Editing a nanobody against a DUF2218 protein

We began with a 122-residue nanobody that had no settled place on its target, a DUF2218 domain-containing protein from Roseobacteraceae. The target sequence may represent just one domain.

The target was: MQLHSTFSTQRGGRYLSALCHHFGRKVEAWCDADTGWVTFPFGRCDLKQDVSGLRLVISATSQADLDRVVQVVTSHLERFAFLEHPELEWNHPAETSPSAMSEPTPHH

The starting nanobody was: EVQLQASGGGLVQAGGSLRLSCAASGSGFIVDIMAWYRQSPGKERELVAKSFDTITSYADSVKGRFTISNDAAKNTVDLQMNSLKPEDTAVYYCNAEVTHLSDTGYGRGEVWGQGTQVTVSS

Predicted complex (target, then binder):
């Protein structure tokens, strides 16, 4: 099960790095300048940024866990991006494309 | 279960200093935010200082006198209180917002520490 969201910002790289490093204290996480991921016991968040903003894809095996990943990621992004007042909308993909999930970025 | 242990309160003369410390213990969580609150007799509990990663915020009444600092590796937060005034007399409470990492799917949680008395004599 997946949801995705896009946050338009010029600071996508900053937020990607902040999210991955914050969670990486306790869970498996990794990022470089443009991509990253975080693996929770209850789900996963994949991140990609470019000049237009930050793209997020979350995945979990149940709706309850999907909602938990949404809550955790949204609340942290809102705090990191406080001055930009992010309003994330989470949408189902048009199809079940696993490309953001099936090719995790390297740990190194 | 997350538990908070606070220390460092006491009695001090006006103009003096105190340092409060709070440590979060337990397993299966990430500490997202640590904060200090205080409550004076007859008043509502108020936020004193909050720390989230590298972002800090303070109540206007303590800006320039109090400094919050955290050690994310140890899950601790300290409040350095300088230039203390009788108005700072209160019970100080540590607070943490956490993300539970349980397989049962727990999400966000909030934990309060025991209060510690700070008394500033004139």
């Amino acid at each position: 099960m997946q949801l995705h969201s896009t946050f338009s910002t010029q600071r996508g790289g900053r937020y990607l790095s902040a999210l991955c490093h914050h969670f990486g204290r306790k869970v498996e996480a990794w990022c470089d300048a443009d991509t990253g991921w975080v693996t929770f016991p209850f789900g996963r968040c994949d991140l990609k940024q470019d000049v237009s903003g930050l793209r997020l894809v979350i995945s979990a095996t149940s709706q309850a866990d999907l909602d938990r990943v949404v809550q955790v990621v949204t609340s942290h992004l809102e705090r990191f991006a406080f001055l930009e007042h992010p309003e994330l909308e989470w949408n189902h993909p048009a199809e079940t494309s696993p490309s953001a999930m099936s090719e995790p970025t390297p740990h190194h | 279960e997350v538990q908070l242990q606070a220390s460092g309160g006491g009695l001090v003369q006006a103009g003096g200093s105190l340092r409060l410390s709070c440590a979060a213990s337990g397993s299966g969580f990430i500490v997202d935010i640590m904060a200090w609150y205080r409550q004076s007799p007859g008043k509502e509990r108020e936020l004193v200082a909050k720390s989230f990663d590298t972002i800090t915020s303070y109540a206007d009444s303590v800006k320039g006198r109090f400094t919050i600092s955290n050690d994310a590796a140890k899950n601790t937060v300290d409040l350095q209180m300088n230039s203390l005034k009788p108005e700072d007399t209160a019970v100080y409470y540590c607070n943490a917002e956490v993300t539970h990492l349980s397989d049962t799917g727990y999400g966000r949680g909030e934990v309060w520490g025991q209060g510690t008395q700070v008394t500033v004599s004139s």

Every structure and binding outcome here came from computation, and nothing was measured. In each round, a script edited the best design so far, which I call the reference. Edits were always to the nanobody, and numbering runs sequentially along each chain, without an antibody scheme.

1. The way I see it, Asp32Ser was a loss for predicted binding. The edit swapped a negative side chain in the binder's CDR1 for a smaller, neutral one. Neither version settled convincingly on the target, so no contact could explain the difference. The starting design remained the reference.

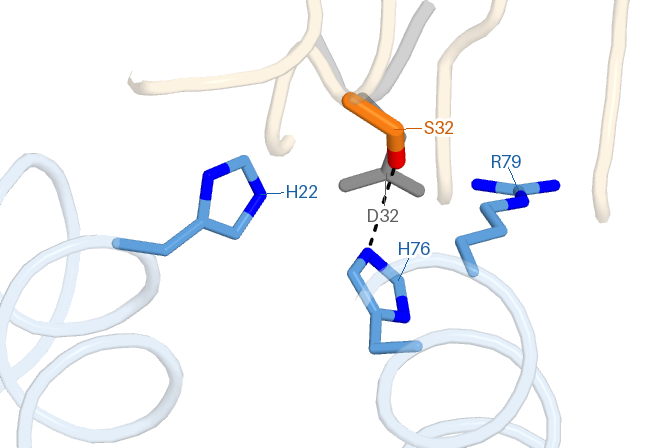
Asp32Ser is shown beside target His22, His76 and Arg79, with the old side chain gray, the new one orange and target residues blue. In every panel, a dashed line is a polar contact in that particular model; the description keeps to bonds found in a majority of the models.

2. Per the model, Gly105Arg probably enhanced recognition of the target. The binder now had a definite pose, yet the new CDR3 arginine made no consistent contact with the target. Replacing glycine restricts a backbone, so the loop may have been steadied, but the contacts did not establish that. This design became the reference.

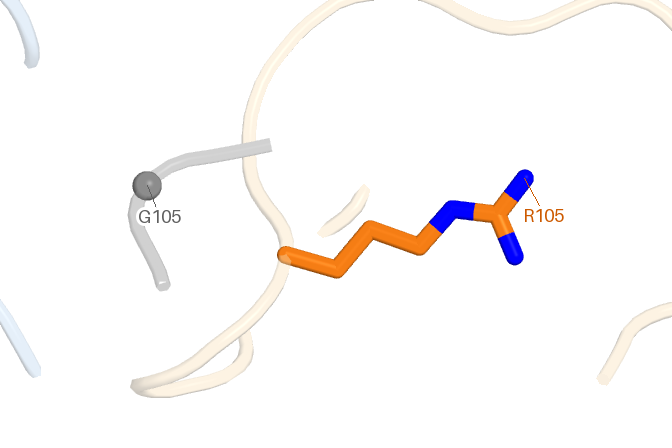
Gly105Arg is shown with the old binder laid onto the new pose and no target residue near enough to draw.

3. With Tyr106Leu, predicted binding came out weaker than for the reference. The CDR3 tyrosine had rested against target Arg68, whereas leucine only grazed target Gln71. Binder Thr99 also left target His76, and binder Leu101 traded target Phe42 for Val27 and Pro41. I infer that the shorter leucine could not replace a broad ring lying along an arginine, and that the loop shifted. Tyr106 stayed.

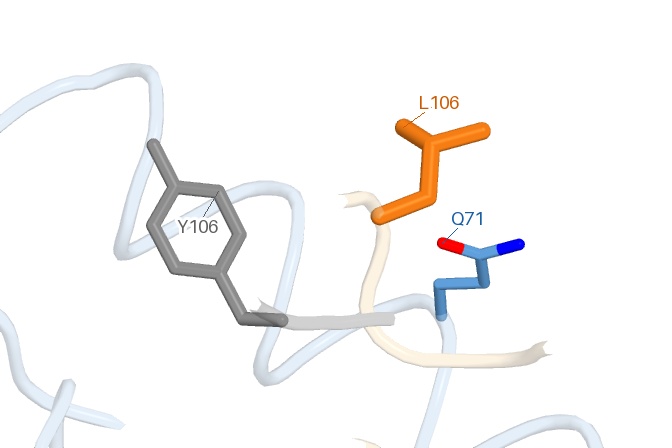
Tyr106Leu is shown near target Gln71, with the old binder laid onto the new pose.

4. With Leu101Tyr in place, the binder appeared to fall far short of the reference in predicted binding. This CDR3 leucine had nestled against target Phe40 and Phe42, and with tyrosine the model could no longer place the binder reliably. That greasy patch probably suited a compact hydrocarbon better than a long, rigid ring with a polar tip. We kept leucine.

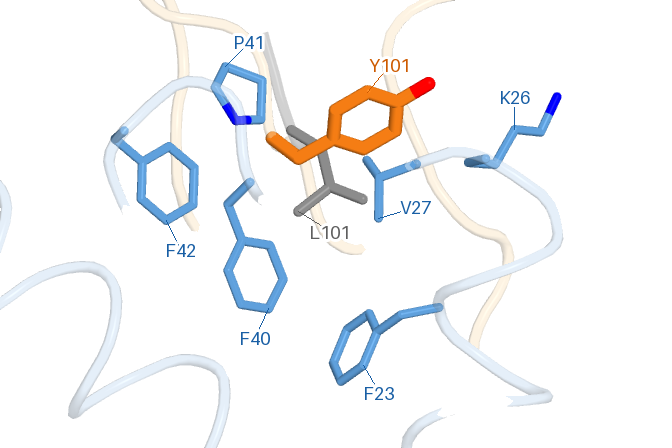
Leu101Tyr is laid onto the earlier pose, among target Phe23, Val27, Phe40, Pro41 and Phe42.

5. As I read it, Ile30Trp was a heavy loss for predicted binding. The CDR1 isoleucine had sat against His22, Phe23 and Lys26 on a target helix, and the tryptophan variant had no dependable pose. Both side chains are hydrophobic, so I suspect the double ring was simply too bulky. The reference stood.

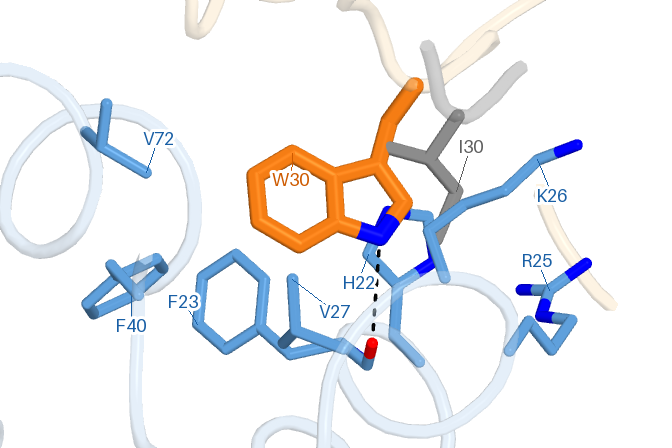
Ile30Trp is shown with target residues including His22, Phe23, Arg25 and Lys26.

6. Per the model, Thr99Val + Ser102Thr + Tyr106Phe probably impaired recognition severely. In the reference's CDR3, Thr99 had touched target Val72 and His76, Ser102 had brushed Phe42, and Tyr106 had leaned on Arg68. Afterwards the placement was uncertain. These modest-looking edits removed hydroxyls at 99 and 106 and added a methyl at 102, but their effects could not be separated. None was kept.

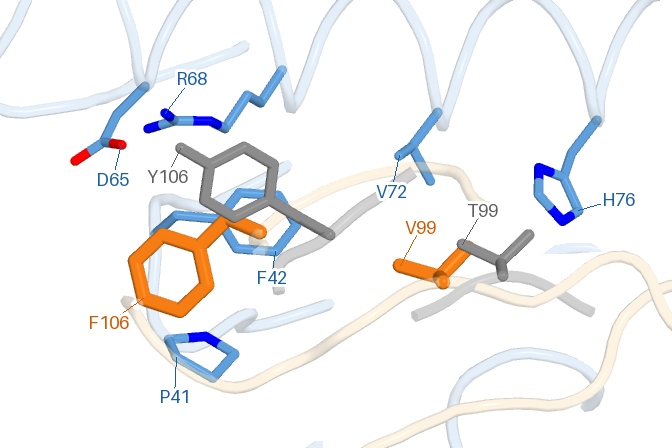
Thr99Val and Tyr106Phe are shown with target residues including Arg68, Val72 and His76.

7. With Phe29Tyr, predicted binding came out about equal to the reference. Either ring at this CDR1 position only skimmed target Lys26. The added hydroxyl apparently found nothing to grip and nothing to collide with, as one might expect at the rim of an interface. Phe29 stayed.

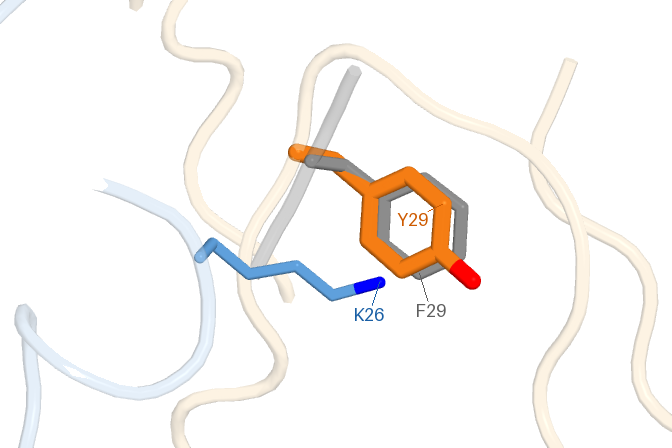
Phe29Tyr is shown next to target Lys26.

8. With Asp32Glu in place, the binder appeared to underperform the reference by a wide margin in the prediction. Asp32 had hydrogen-bonded to target His22 and His76, lain against His76 and Arg79, and formed a salt bridge with Arg79. Glutamate kept the charge, yet the pose became unreliable. Its extra carbon probably carried the carboxylate past the spot where those partners converged. We retained aspartate.

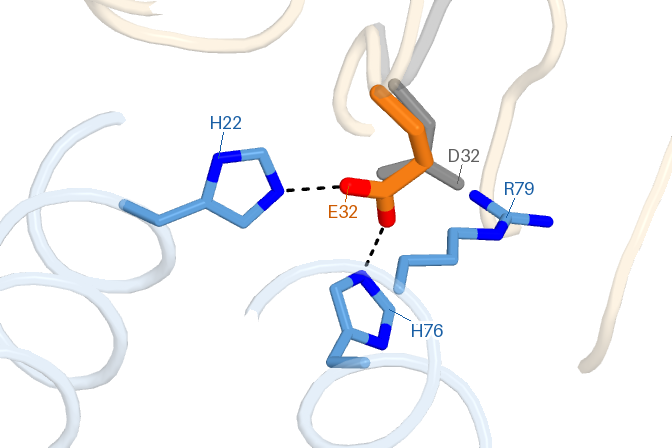
Asp32Glu is shown with target His22, His76 and Arg79.

9. To my eye, Phe52Glu + Asp103Trp + Arg108Trp was a loss for predicted binding. Phe52, in CDR2, had pressed against target Arg79 and Phe80. In CDR3, Asp103 had grazed target Pro41, and Arg108 had sat near the like-charged target Arg79. The variant had no clear pose. Any relief from that repulsion may have been outweighed by losing the ring at 52 or adding bulk, but no edit was isolated. All were discarded.

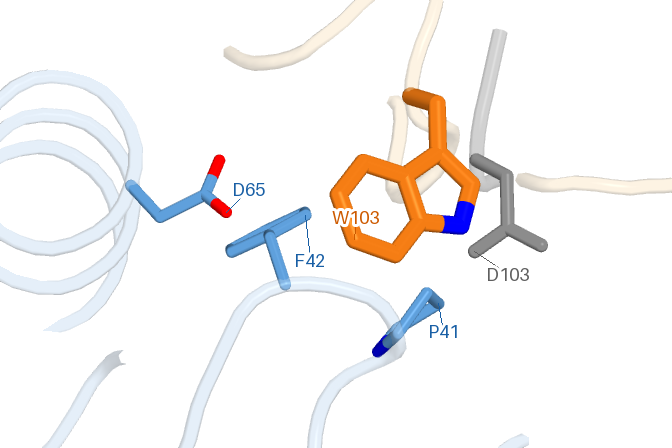
Asp103Trp is shown near target Pro41, Phe42 and Asp65.

10. Per the model, Thr99Ile probably did major harm to recognition. Threonine had fitted against target Val72 and His76, while isoleucine left the binder without a convincing position. Both isoleucine and the valine of round 6 lacked threonine's hydroxyl, so a small, partly polar residue may have suited this spot beside a histidine. No hydrogen bond from Thr99 to the target confirmed that idea. The reference was unchanged.

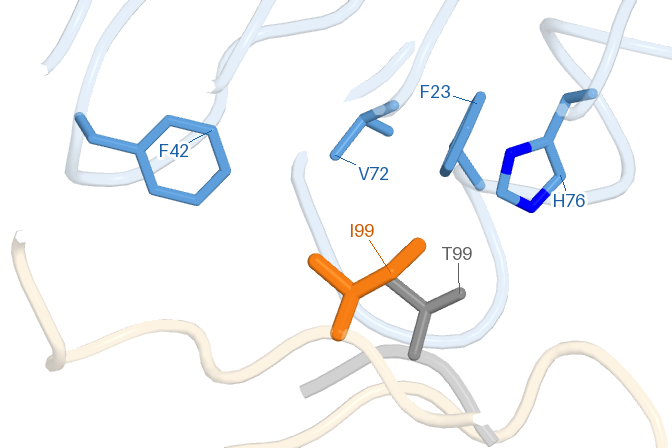
Thr99Ile is shown among target Phe23, Phe42, Val72 and His76.

11. With Ile30Val + Asp103Arg + Gly109Ala, predicted binding came out stronger than for the reference. Val30 preserved isoleucine's contacts with target His22, Phe23 and Lys26, and position 109 had no lasting target contact before or after. Where Asp103 had merely brushed target Pro41, arginine lay against it, hydrogen-bonded to its backbone and formed a salt bridge with target Asp65. Binder Tyr106 gained a hydrogen bond to the target's Arg68 backbone and contact with Val72, while binder Thr99 lost target Val72 and binder Leu101 lost target Phe42. Reversing the charge near Asp65 was a plausible contributor, though it was never tested alone. All three edits entered the reference.

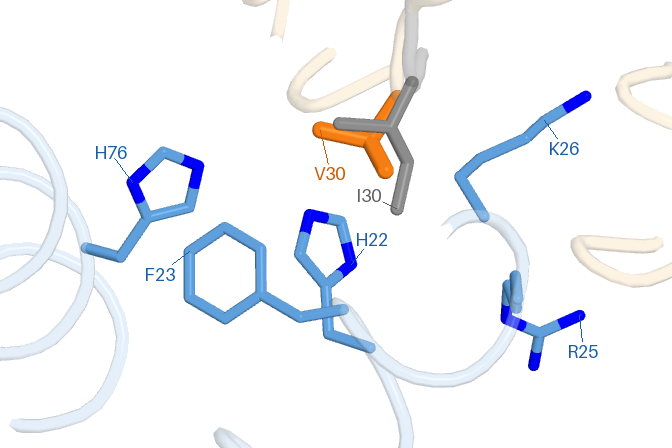
Ile30Val is shown with target residues including His22, Phe23 and Lys26.

12. With Asp32Arg + Ile33Phe + Ser102Tyr in place, the binder appeared to trail the reference badly in predicted binding. Asp32 had engaged target His22, His76 and Arg79, its neighbour Ile33 had leaned on Arg79, and Ser102 had lightly met Pro41 and Phe42. No trustworthy pose remained. Arginine facing target Arg79 would turn attraction into repulsion, but the new rings could also have crowded the interface. We kept none of them.

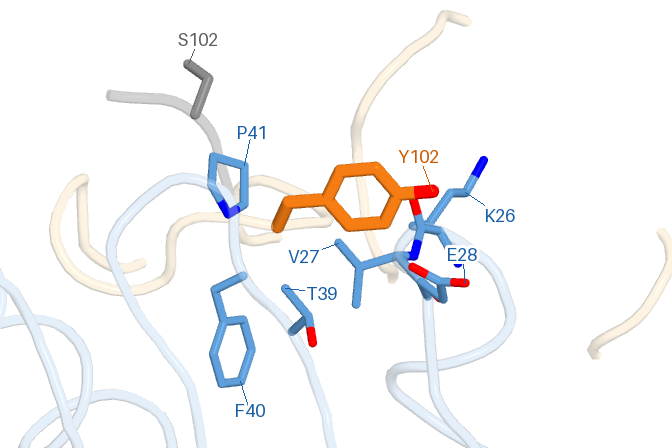
Ser102Tyr is laid onto the earlier pose, near target residues including Val27, Phe40 and Pro41.

13. The way I see it, Asp32Gln was a large loss for predicted binding. Glutamine could in principle hydrogen-bond to the target histidines, but it was longer than aspartate and had no charge to pair with target Arg79. The binder lost its defined placement. Taken with serine and glutamate, this suggested that both short reach and negative charge mattered. Asp32 stayed.

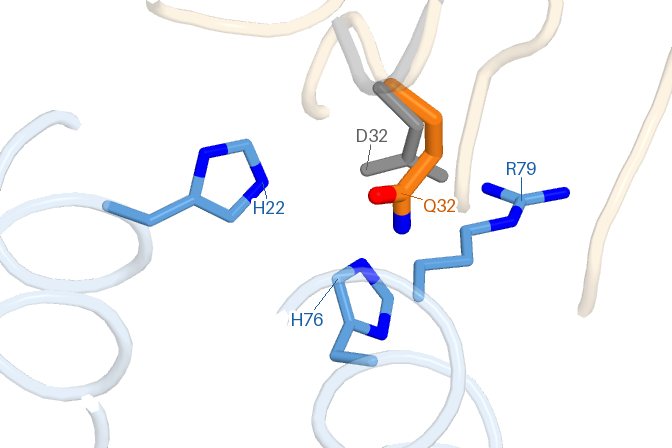
Asp32Gln is laid onto the earlier pose beside target His22, His76 and Arg79.

14. Per the model, Ile55Arg probably enhanced recognition. The CDR2 isoleucine had rested on target Phe82, whereas arginine hydrogen-bonded to the backbone of target Arg79. Binder Tyr106 meanwhile lost a hydrogen bond to target Gln71. A backbone carbonyl can welcome an arginine even when that residue's own side chain is positive, and I infer that this polar link outweighed the lost contacts. This became the reference.

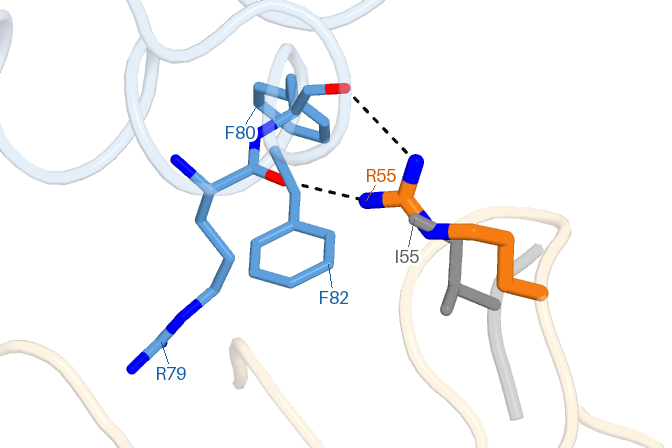
Ile55Arg is shown with target Arg79, Phe80 and Phe82.

15. With Phe52Met, predicted binding came out weaker than for the reference. Methionine kept the contact with target Arg79 but lost target Phe80. Binder Asp32 and Asp53 gained packing against Arg79, and the salt bridge binder Glu97 had made to it gave way to one from Asp53. That rearrangement apparently could not make up for a ring spanning Arg79 and Phe80, which the glutamate of round 9 had also lacked. Phe52 was retained.

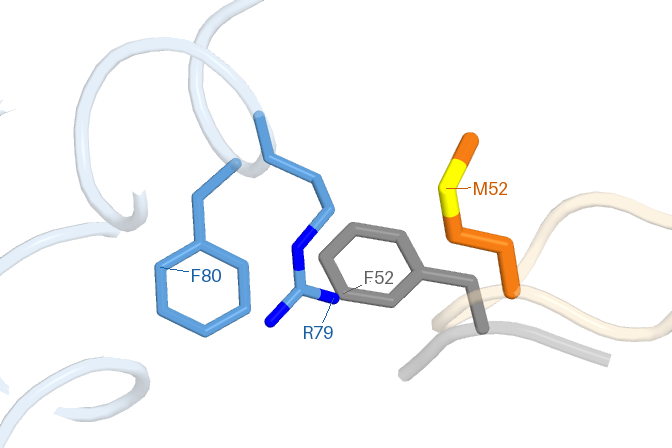
Phe52Met is shown against target Arg79 and Phe80.

16. With Phe29Gly + Asp32Thr + Ser102Phe in place, the binder appeared to fall well below the reference in predicted binding, by a large margin, and its pose was unresolved. Phe29 and Ser102 had only skimmed target Lys26 and Phe42, respectively, while Asp32 had held target His22, His76 and Arg79. Losing that aspartate fitted the earlier pattern, although a looser CDR1 or extra bulk in CDR3 could have contributed. The reference stood.

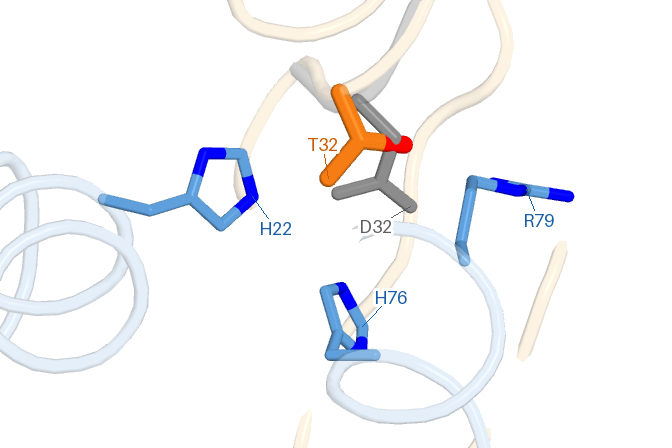
Asp32Thr is laid onto the earlier pose beside target His22, His76 and Arg79.

The best design overall came from round 14 and carried Ile30Val + Ile55Arg + Asp103Arg + Gly105Arg + Gly109Ala. Its predicted binding was far better than the start's, with a moderately confident interface.

Its sequence was: EVQLQASGGGLVQAGGSLRLSCAASGSGFVVDIMAWYRQSPGKERELVAKSFDTRTSYADSVKGRFTISNDAAKNTVDLQMNSLKPEDTAVYYCNAEVTHLSRTRYGRAEVWGQGTQVTVSS

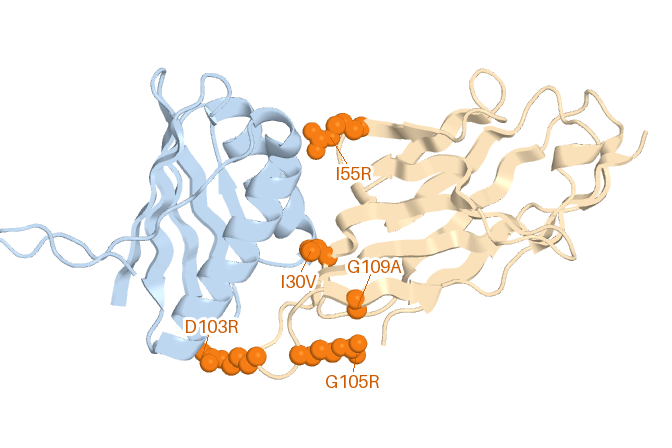
The final complex is shown with the target pale blue, the binder pale orange and side chains that differ from the start as orange spheres.

So what did this target want? Above all, the predictions favored a short, negative aspartate at binder position 32, meeting target His22, His76 and Arg79. Around it they favored an aromatic ring at 52 against target Arg79 and Phe80, and an arginine at 55 reaching the Arg79 backbone. Binder Glu97 also paired with Arg79, and binder Asp53 and framework Ala72 touched target Phe80 and Arg25, respectively, though none of these was edited.

Elsewhere, the predictions favored compact side chains: valine or isoleucine at 30 against target His22, Phe23 and Lys26, threonine at 99 by His76, and leucine at 101 on Phe40 and Phe42. Tyrosine at 106 suited target Arg68. Arginine at 103 complemented target Asp65 and the Pro41 backbone, though it arrived with other edits, and arginine at 105 helped without a steady contact. The changes to avoid, by these predictions, were replacing Asp32 even with glutamate, enlarging positions 30, 99 or 101, and giving up the rings at 52 and 106.